# A Nanobody Against the Helix and Strand Surface of YALI0E26433p

A lone glutamate stood out at this site on YALI0E26433p, a protein from Saccharomycetales yeasts. It was the only acidic residue in a patch made of two helices, a short loop and the start of a strand. Nothing here was measured in an experiment: both the structures and the effects on binding were computed predictions.

The target sequence was: MPTLHCLADLCLIPIGTGNASVSEYVTDVVRVIKASGLHYVLHSAGTTIEGPWDEVCATIGKAHEALHEKGVVRIQSDIRIGTRTDKDQSPQDKIDAVMRHLSKDEEKK

The starting nanobody was: QLQLVESGGGLVQAGGSMRLSCAASRNIEDIAMGWHRQAPGKQRELVAKITPFFTTYADSVKGRFTISRDNTKNTVYLQMNSLKVEDTAVYYCAATVGGPYDTYWGQGTQVTVSS

Modelled complex:
């Protein structure tokens, strides 16, 4: 079966750490996502990851493993995942299209 | 700056084998590497991807192509077996270090499969 393309919004929540700040864990999660080569966007509520379903889910799993290896015993992730089949553009294609439109606005001056 | 240099392309008969190489100018152990191809008049498509965690193949090449890497030589390979005429394309090495703007490409190497 072809791999289903998806967009996942991930908030990974370590439980039982006693730490009021989670910034170190966020950095560890982002390192895993970066090494996957998938497109991602960091935002205030978490991280959005885009790509084939199997790769996105495997990457989220590896992020959990990375934190467990550092001694986090419980992790809950809130994940919103969406798919679509009526579009064949990549995230880079969308960014490229927006940049072309912005360039056209400057040329009209 | 990351530089990628492909080699190994050329002409091969259908059913034959060919190995492509991609030498990187830096260590590749912790980044995603891949091969893409573009046939005339078609969009560039992913062929194979290798990361520290997994490998991924396009459905059209599964069982025939194998991606591998040698981190000591900063080199990624694509072993192509049971080649078909429809595999004819320019093959590009790619490296993605994160984010939407962090993909680096080689200049490409032509693979032509004759019947």
């Amino acid at each position: 079966m072809p791999t289903l393309h998806c967009l996942a919004d991930l908030c990974l929540i370590p439980i039982g750490t006693g730490n009021a700040s989670v910034s170190e864990y966020v950095t560890d999660v982002v390192r895993v996502i970066k090494a996957s080569g998938l497109h991602y966007v960091l935002h205030s509520a978490g991280t959005t990851i885009e790509g084939p379903w199997d790769e996105v889910c495997a990457t989220i799993g590896k992020a959990h493993e990375a934190l467990h290896e550092k001694g986090v015993v419980r992790i809950q992730s809130d994940i919103r995942i969406g798919t679509r089949t009526d579009k064949d553009q990549s995230p880079q294609d969308k960014i490229d299209a927006v940049m072309r439109h912005l360039s056209k606005d400057e040329e009209k001056k | 700056q990351l530089q990628l240099v492909e080699s190994g392309g050329g002409l091969v008969q259908a059913g034959g084998s060919m190995r492509l190489s991609c030498a990187a100018s830096r260590n590749i152990e912790d980044i995603a590497m891949g091969w893409h191809r573009q046939a005339p008049g078609k969009q560039r498509e992913l062929v194979a991807k290798i990361t520290p965690f997994f490998t991924t193949y396009a459905d059209s090449v599964k069982g025939r192509f194998t991606i591998s890497r040698d981190n000591t030589k900063n080199t990624v390979y694509l072993q192509m077996n049971s080649l078909k005429v429809e595999d004819t394309a320019v093959y590009y090495c790619a490296a993605t270090v994160g984010g939407p703007y962090d993909t680096y490409w080689g200049q490409g190497t032509q693979v032509t499969v004759s019947s």

Numbers run sequentially along each chain, without an antibody numbering scheme, making that glutamate the target's Glu55. The nanobody met the helices mainly with CDR2, while CDR3 reached the target's loop at Gly37. Each mutant was built from the working design, meaning the best so far, and compared with it.

## CDR2 and the two helices

We begin with F54I, at a binder phenylalanine that lay against the target's Glu55 and Ala58. The mutant scored below the working design. It could not be placed on the target with confidence, so there were no reliable new contacts to read. Isoleucine is still hydrophobic, which suggests that the ring's flat shape or longer reach mattered.

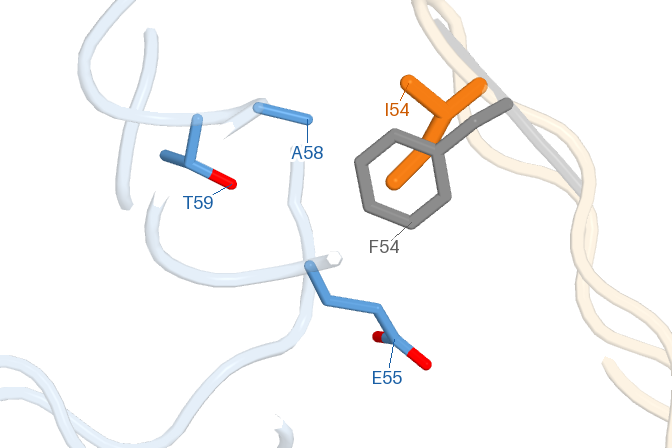
F54I near the target's Glu55, Ala58 and Thr59, with the old side chain gray, the new one orange and target residues blue. These views use one predicted model apiece and draw its polar contacts as dashes; some don't hold up in repeat predictions, and the text doesn't count them.

Next door, F53W enlarged a binder ring that touched the target's Val32, Ala35 and Lys62, spanning both helices. By the score it was about level, and Phe53 stayed. Tryptophan kept those partners and added the target's Ser36. Apparently there was room for a larger aromatic, although the extra contact brought no clear benefit.

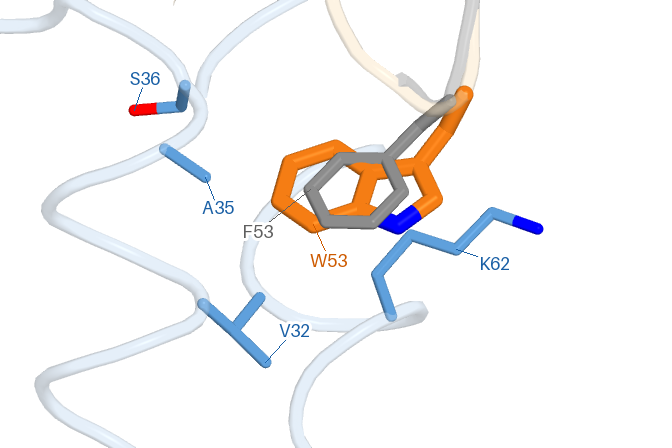
F53W among the target's Val32, Ala35, Ser36 and Lys62.

F53T put a small, polar side chain in place of that same ring. This mutant was far less likely to bind, by the model, and had no dependable pose. Threonine was probably too short to cover both the target's Val32 and the hydrocarbon stem of its Lys62.

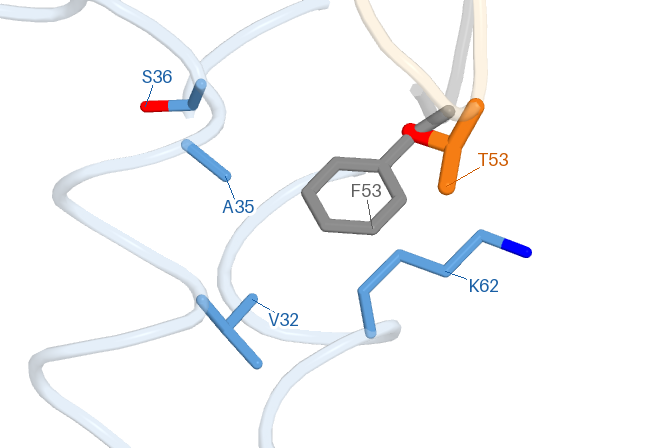
F53T laid onto the working design's pose, with the target's Val32, Ala35, Ser36 and Lys62.

The binder's Thr51 rested on the target's Ser36, and T51L made it longer and wholly nonpolar. It underperformed badly in silico. No convincing complex emerged, perhaps because leucine needed more space than the end of the helix allowed.

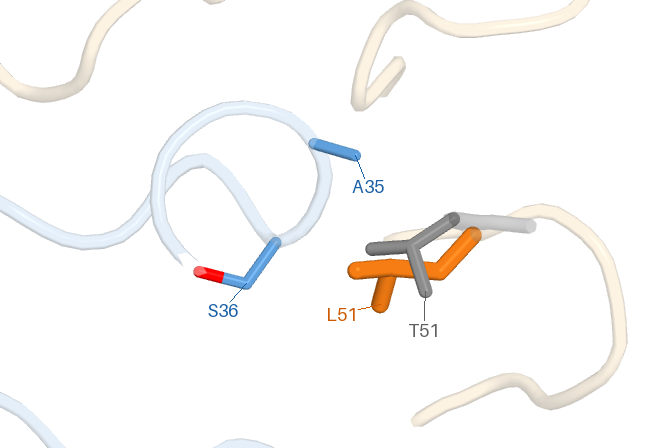
T51L overlaid on the earlier pose, beside the target's Ala35 and Ser36.

## The helix end and the adjoining loop

In CDR1, A32V added two methyl groups to a binder alanine that just brushed the target's Ala35, Ser36 and Gly37. The swap was expected to reduce affinity sharply, and the pose became uncertain. A light contact can mean that two backbones sit close together, and a branched valine may have pushed them apart.

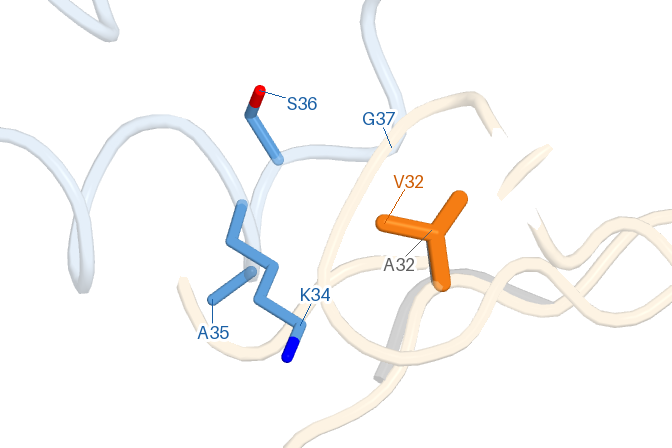
A32V on the earlier pose, facing the target's Lys34, Ala35, Ser36 and Gly37.

In CDR3, G98Y/G99W/Y101Q changed three binder residues. Gly98 had grazed the target's Lys34 and Tyr40, Gly99 had grazed that same tyrosine, and Tyr101 had leaned on the target's Ile95. The mutant was far inferior by the score, with no trustworthy placement. Two large rings replacing glycines could have crowded or reshaped the loop, but the swaps could not be judged separately.

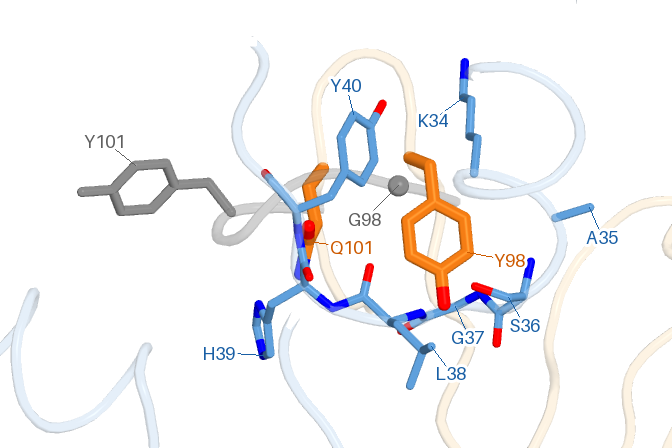
G98Y and Y101Q superimposed on the earlier pose, with the target's stretch from Lys34 to Tyr40.

K49D reversed a charge in CDR2. The binder's Lys49 had formed a salt bridge with the target's Glu55 and a hydrogen bond to the backbone of its Ser36. By the model, binding became much less likely, and no firm pose was found. Aspartate presumably supplied neither interaction and brought a negative charge near the glutamate.

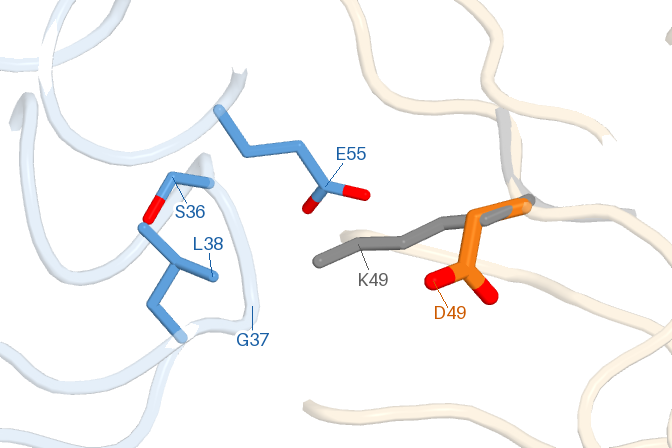
K49D laid onto the earlier pose, near the target's Ser36, Gly37, Leu38 and Glu55.

T51R/T96V/V97Q involved both CDR2 and CDR3. The binder's Thr51 had sat on the target's Ser36 and its Thr96 on the target's Gly37, while its Val97 had scarcely reached the target's Lys34. The combination scored far below the working design and left the complex unresolved. Crowding by arginine would fit the leucine result at position 51, though either CDR3 swap could also have contributed.

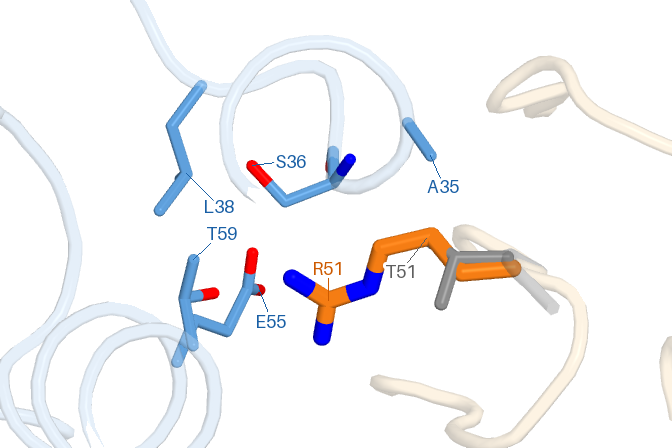
T51R on the earlier pose, with target residues including Ala35, Ser36 and Glu55.

## The aromatic pair and the CDR3 turn

K49N/F54R/G98Y replaced the binder's lysine that paired with the target's Glu55, its ring against the target's Glu55 and Ala58, and its glycine near the target's Lys34 and Tyr40. In silico it underperformed by a wide margin, without a credible pose. Arginine might in principle have paired with the glutamate, but any such gain apparently fell short of offsetting the combined changes.

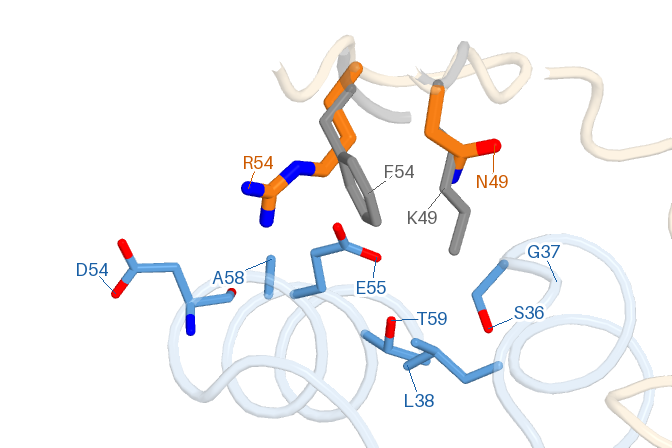
F54R and K49N overlaid on the earlier pose, around the target's Ser36, Asp54, Glu55 and Ala58.

F53M offered a flexible, nonpolar chain where the binder's ring had met the target's Val32, Ala35 and Lys62. It was inferior by the score, though less severely than threonine. Its placement was unreliable too. Across these variants, hydrophobic bulk seemed to do part of the job, and an aromatic ring more of it.

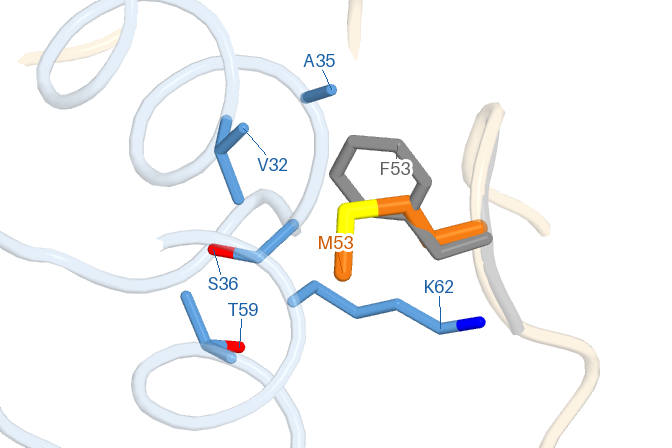
F53M among the target's Val32, Ala35, Ser36, Thr59 and Lys62.

G98I changed only the binder glycine that skimmed the target's Lys34 and Tyr40. A large drop in affinity was expected, and the prediction settled on no clear pose. The loop may have needed glycine's backbone freedom, or simply lacked room for a side chain. Either reading would also fit the two mutants that carried G98Y.

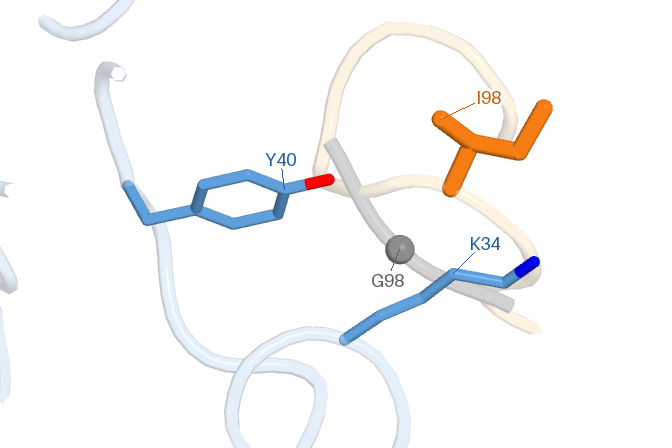
G98I beside the target's Lys34 and Tyr40.

## Against the target's Ala35 and Ser36

T51A trimmed the binder threonine lying on the target's Ser36 to a single methyl group. This mutant far outperformed the working design in silico and took its place. Ala51 still touched the serine, and the binder's Phe53 gained a contact with the target's Ala58. A smaller residue plausibly let CDR2 settle more snugly against the helices, consistent with the poor showing of the mutants carrying leucine or arginine here.

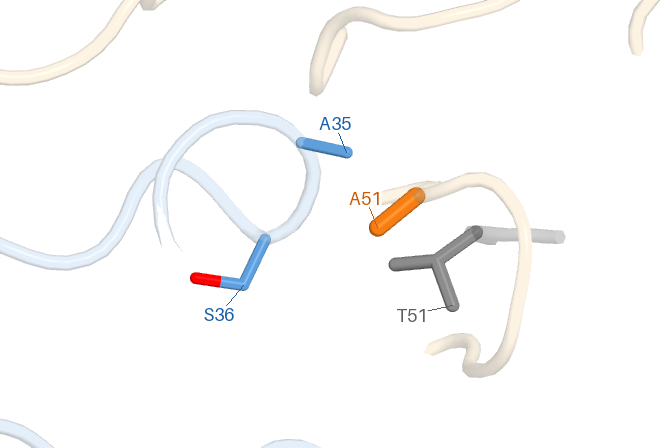
T51A next to the target's Ala35 and Ser36.

With Ala51 carried forward, P52Q replaced the binder proline that pressed on the target's Ala35. It scored far below the new working design, and its contacts could not be established. Proline restricts the backbone while offering a compact nonpolar surface, so a flexible, polar glutamine may have cost both loop shape and fit.

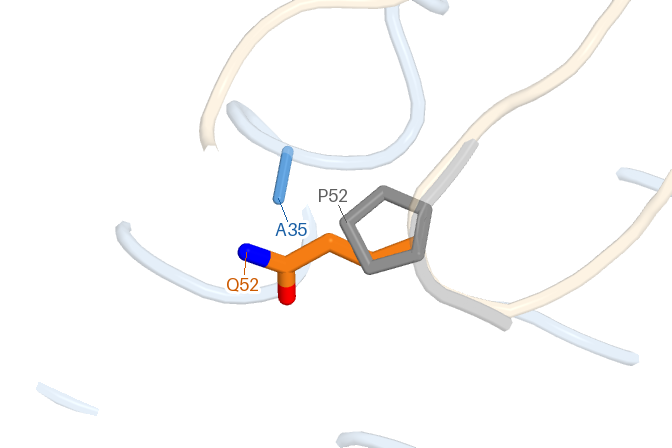
P52Q opposite the target's Ala35.

## The rim of the interface

Y101R changed a CDR3 tyrosine that, in this working design, made only glancing contact with the target's Gln92. The swap was expected to enhance affinity, and it joined T51A in the working design. Arg101 made fuller contact with that glutamine. Its long, polar side chain may have suited this edge, and the target's Asp96 offered an opposite charge in the vicinity, although no salt bridge was seen.

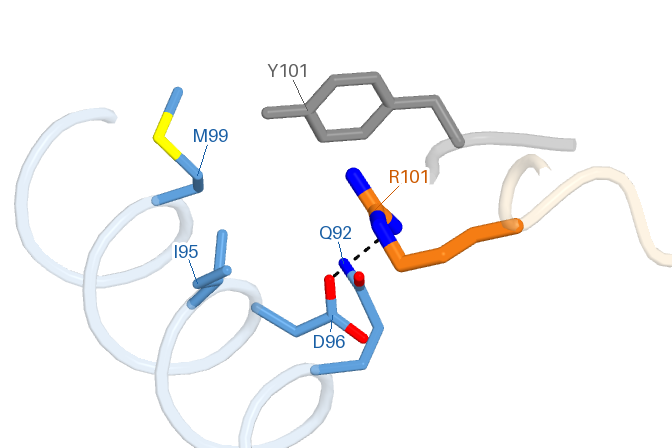
Y101R with the target's Gln92, Ile95, Asp96 and Met99.

Over in CDR1, D30V removed the charge from a binder aspartate that hardly touched the target's Ala35. The model judged the mutant far less likely to bind and could not place it securely. So faint a contact did not explain the loss; the aspartate may instead have supported the shape of its own loop.

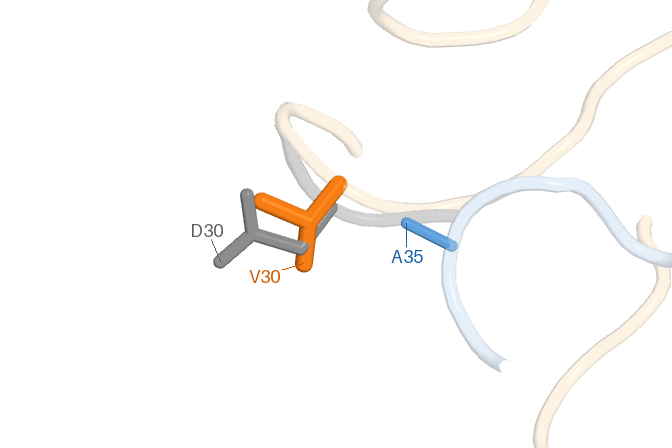
D30V laid onto the earlier pose, near the target's Ala35.

## Across the helices and the strand

F53W/G98V/G99T combined swaps in two binder loops. By now Phe53 touched the target's Val32, Ser36, Ala58, Thr59 and Lys62. Both glycines lightly met the target's Tyr40, and Gly98 also brushed its Lys34. The mutant underperformed heavily in silico, giving no reliable complex. Since tryptophan alone had been tolerated earlier and G98I had not, valine at position 98 was the likeliest cause, though it was not isolated.

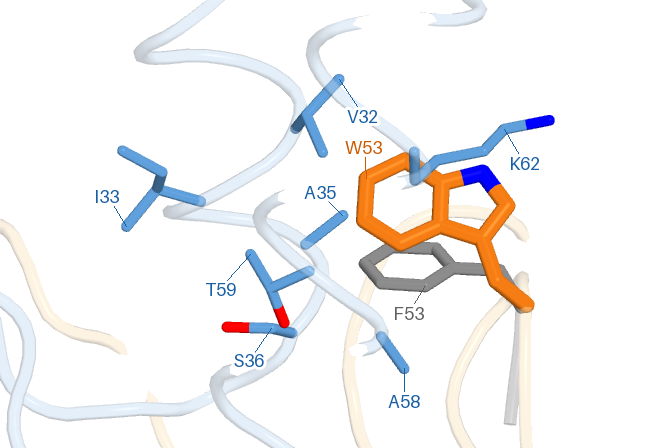
F53W superimposed on the earlier pose, with target residues including Val32, Ala58, Thr59 and Lys62.

D30S put a small, polar residue in place of the binder aspartate at the fringe of the target's Ala35. By the score it was far inferior, and its pose was doubtful. Again the contacts gave no explanation. With serine and valine both faring poorly, the carboxylate itself may have mattered.

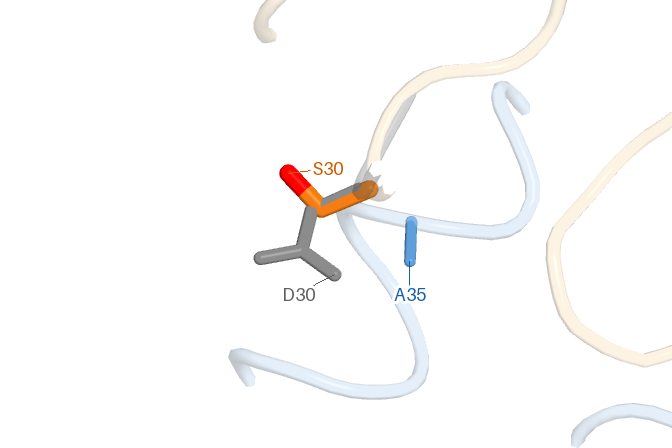
D30S on the earlier pose, beside the target's Ala35.

I31M/F53L/G98Y altered all three CDRs. The binder's Ile31 had just reached the target's Ala35, its Phe53 had bridged the helices, and its Gly98 had skirted the target's Lys34 and Tyr40. These swaps were expected to reduce affinity greatly, and no convincing pose appeared. Losing the ring and filling position 98 both echoed earlier setbacks, while methionine's part remained unknown.

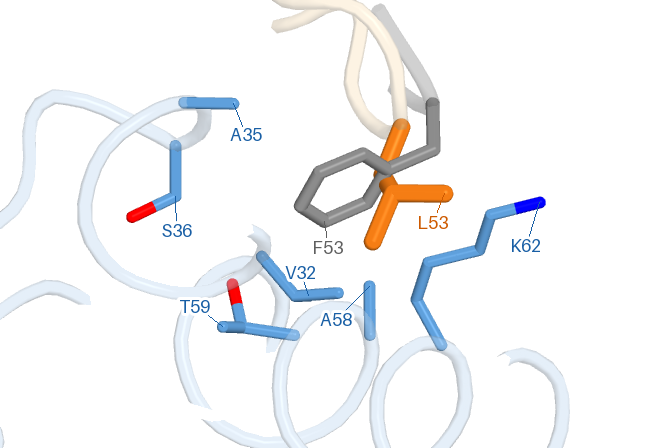
F53L overlaid on the earlier pose, among the target's Val32, Ala35, Ser36, Ala58, Thr59 and Lys62.

F53W/V97P/G99N changed the binder's helix-bridging ring, a valine with no lasting target contact, and the glycine that grazed only the target's Tyr40. The mutant scored above the working design, and all three swaps were kept.

Trp53 retained the phenylalanine's partners, added the target's Ala35 and formed a hydrogen bond to its Thr59. Asn99 lay against the target's His39 and Tyr40 and made a hydrogen bond to the backbone of that tyrosine, while Pro97 only brushed the target's Lys34. Elsewhere, the binder's Pro100 gained contact with the target's Leu38, and its Lys49 lost close packing against the target's Glu55 but kept the salt bridge.

Tryptophan's ring nitrogen and asparagine's amide offered hydrogen bonding that the old side chains lacked. Proline may also have steadied CDR3, with Gly98 left intact. The gain belonged to the combination, since tryptophan alone had been neutral in the starting design and the other two swaps were never tested separately.

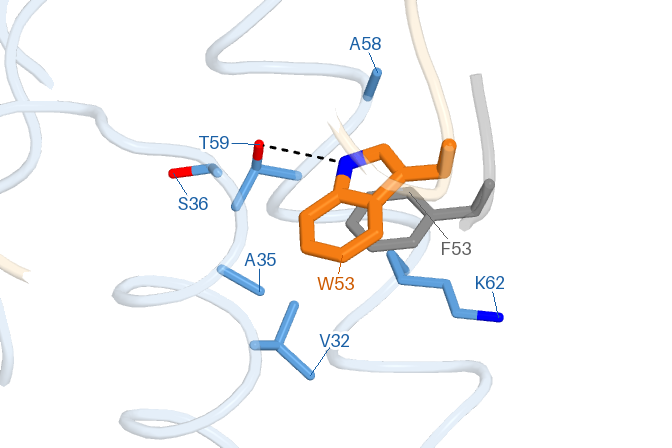
F53W surrounded by the target's Val32, Ala35, Ser36, Ala58, Thr59 and Lys62.

## The whole interface

The best design overall carried T51A/F53W/V97P/G99N/Y101R. By the model, it was far more likely to bind than the starting nanobody, and its interface was predicted with confidence.

Its sequence was: QLQLVESGGGLVQAGGSMRLSCAASRNIEDIAMGWHRQAPGKQRELVAKIAPWFTTYADSVKGRFTISRDNTKNTVYLQMNSLKVEDTAVYYCAATPGNPRDTYWGQGTQVTVSS

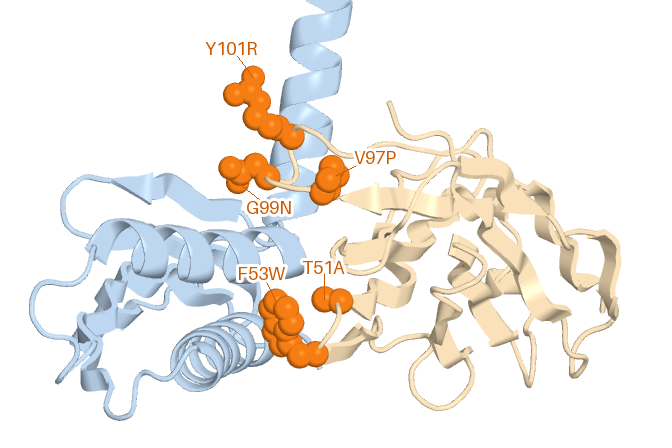
The whole final complex, with the target pale blue, the binder pale orange and the side chains that differ from the start as orange spheres.

So what did this target want from a binder? On the helices, the predictions favored a CDR2 with two aromatics: tryptophan or phenylalanine at position 53 to span both helices, and phenylalanine at 54. The target's Glu55 was met by a salt bridge from the binder's Lys49 and a hydrogen bond from its Thr56, which was never varied. Near the target's Ala35 and Ser36, the favored binder residues were compact: Ala51, Pro52 and Ala32, whose backbone formed a hydrogen bond with that of the target's Ala35.

Along the loop and strand, the predictions favored a CDR3 with Thr96 on the target's Gly37, Pro100 on its Leu38 and His39, and Asn99 reaching the backbone of its Tyr40, accompanied by Pro97 and Gly98. Arginine was preferred to tyrosine at binder position 101, although it was not among the final design's main contacts.

The changes to avoid in the binder, by these predictions, were added bulk at positions 32, 51 and 98, a negative charge at 49, and the loss of Pro52 or either aromatic ring. They also favored keeping Asp30, which, like Gly98, scarcely touched the target yet tolerated none of the replacements tried.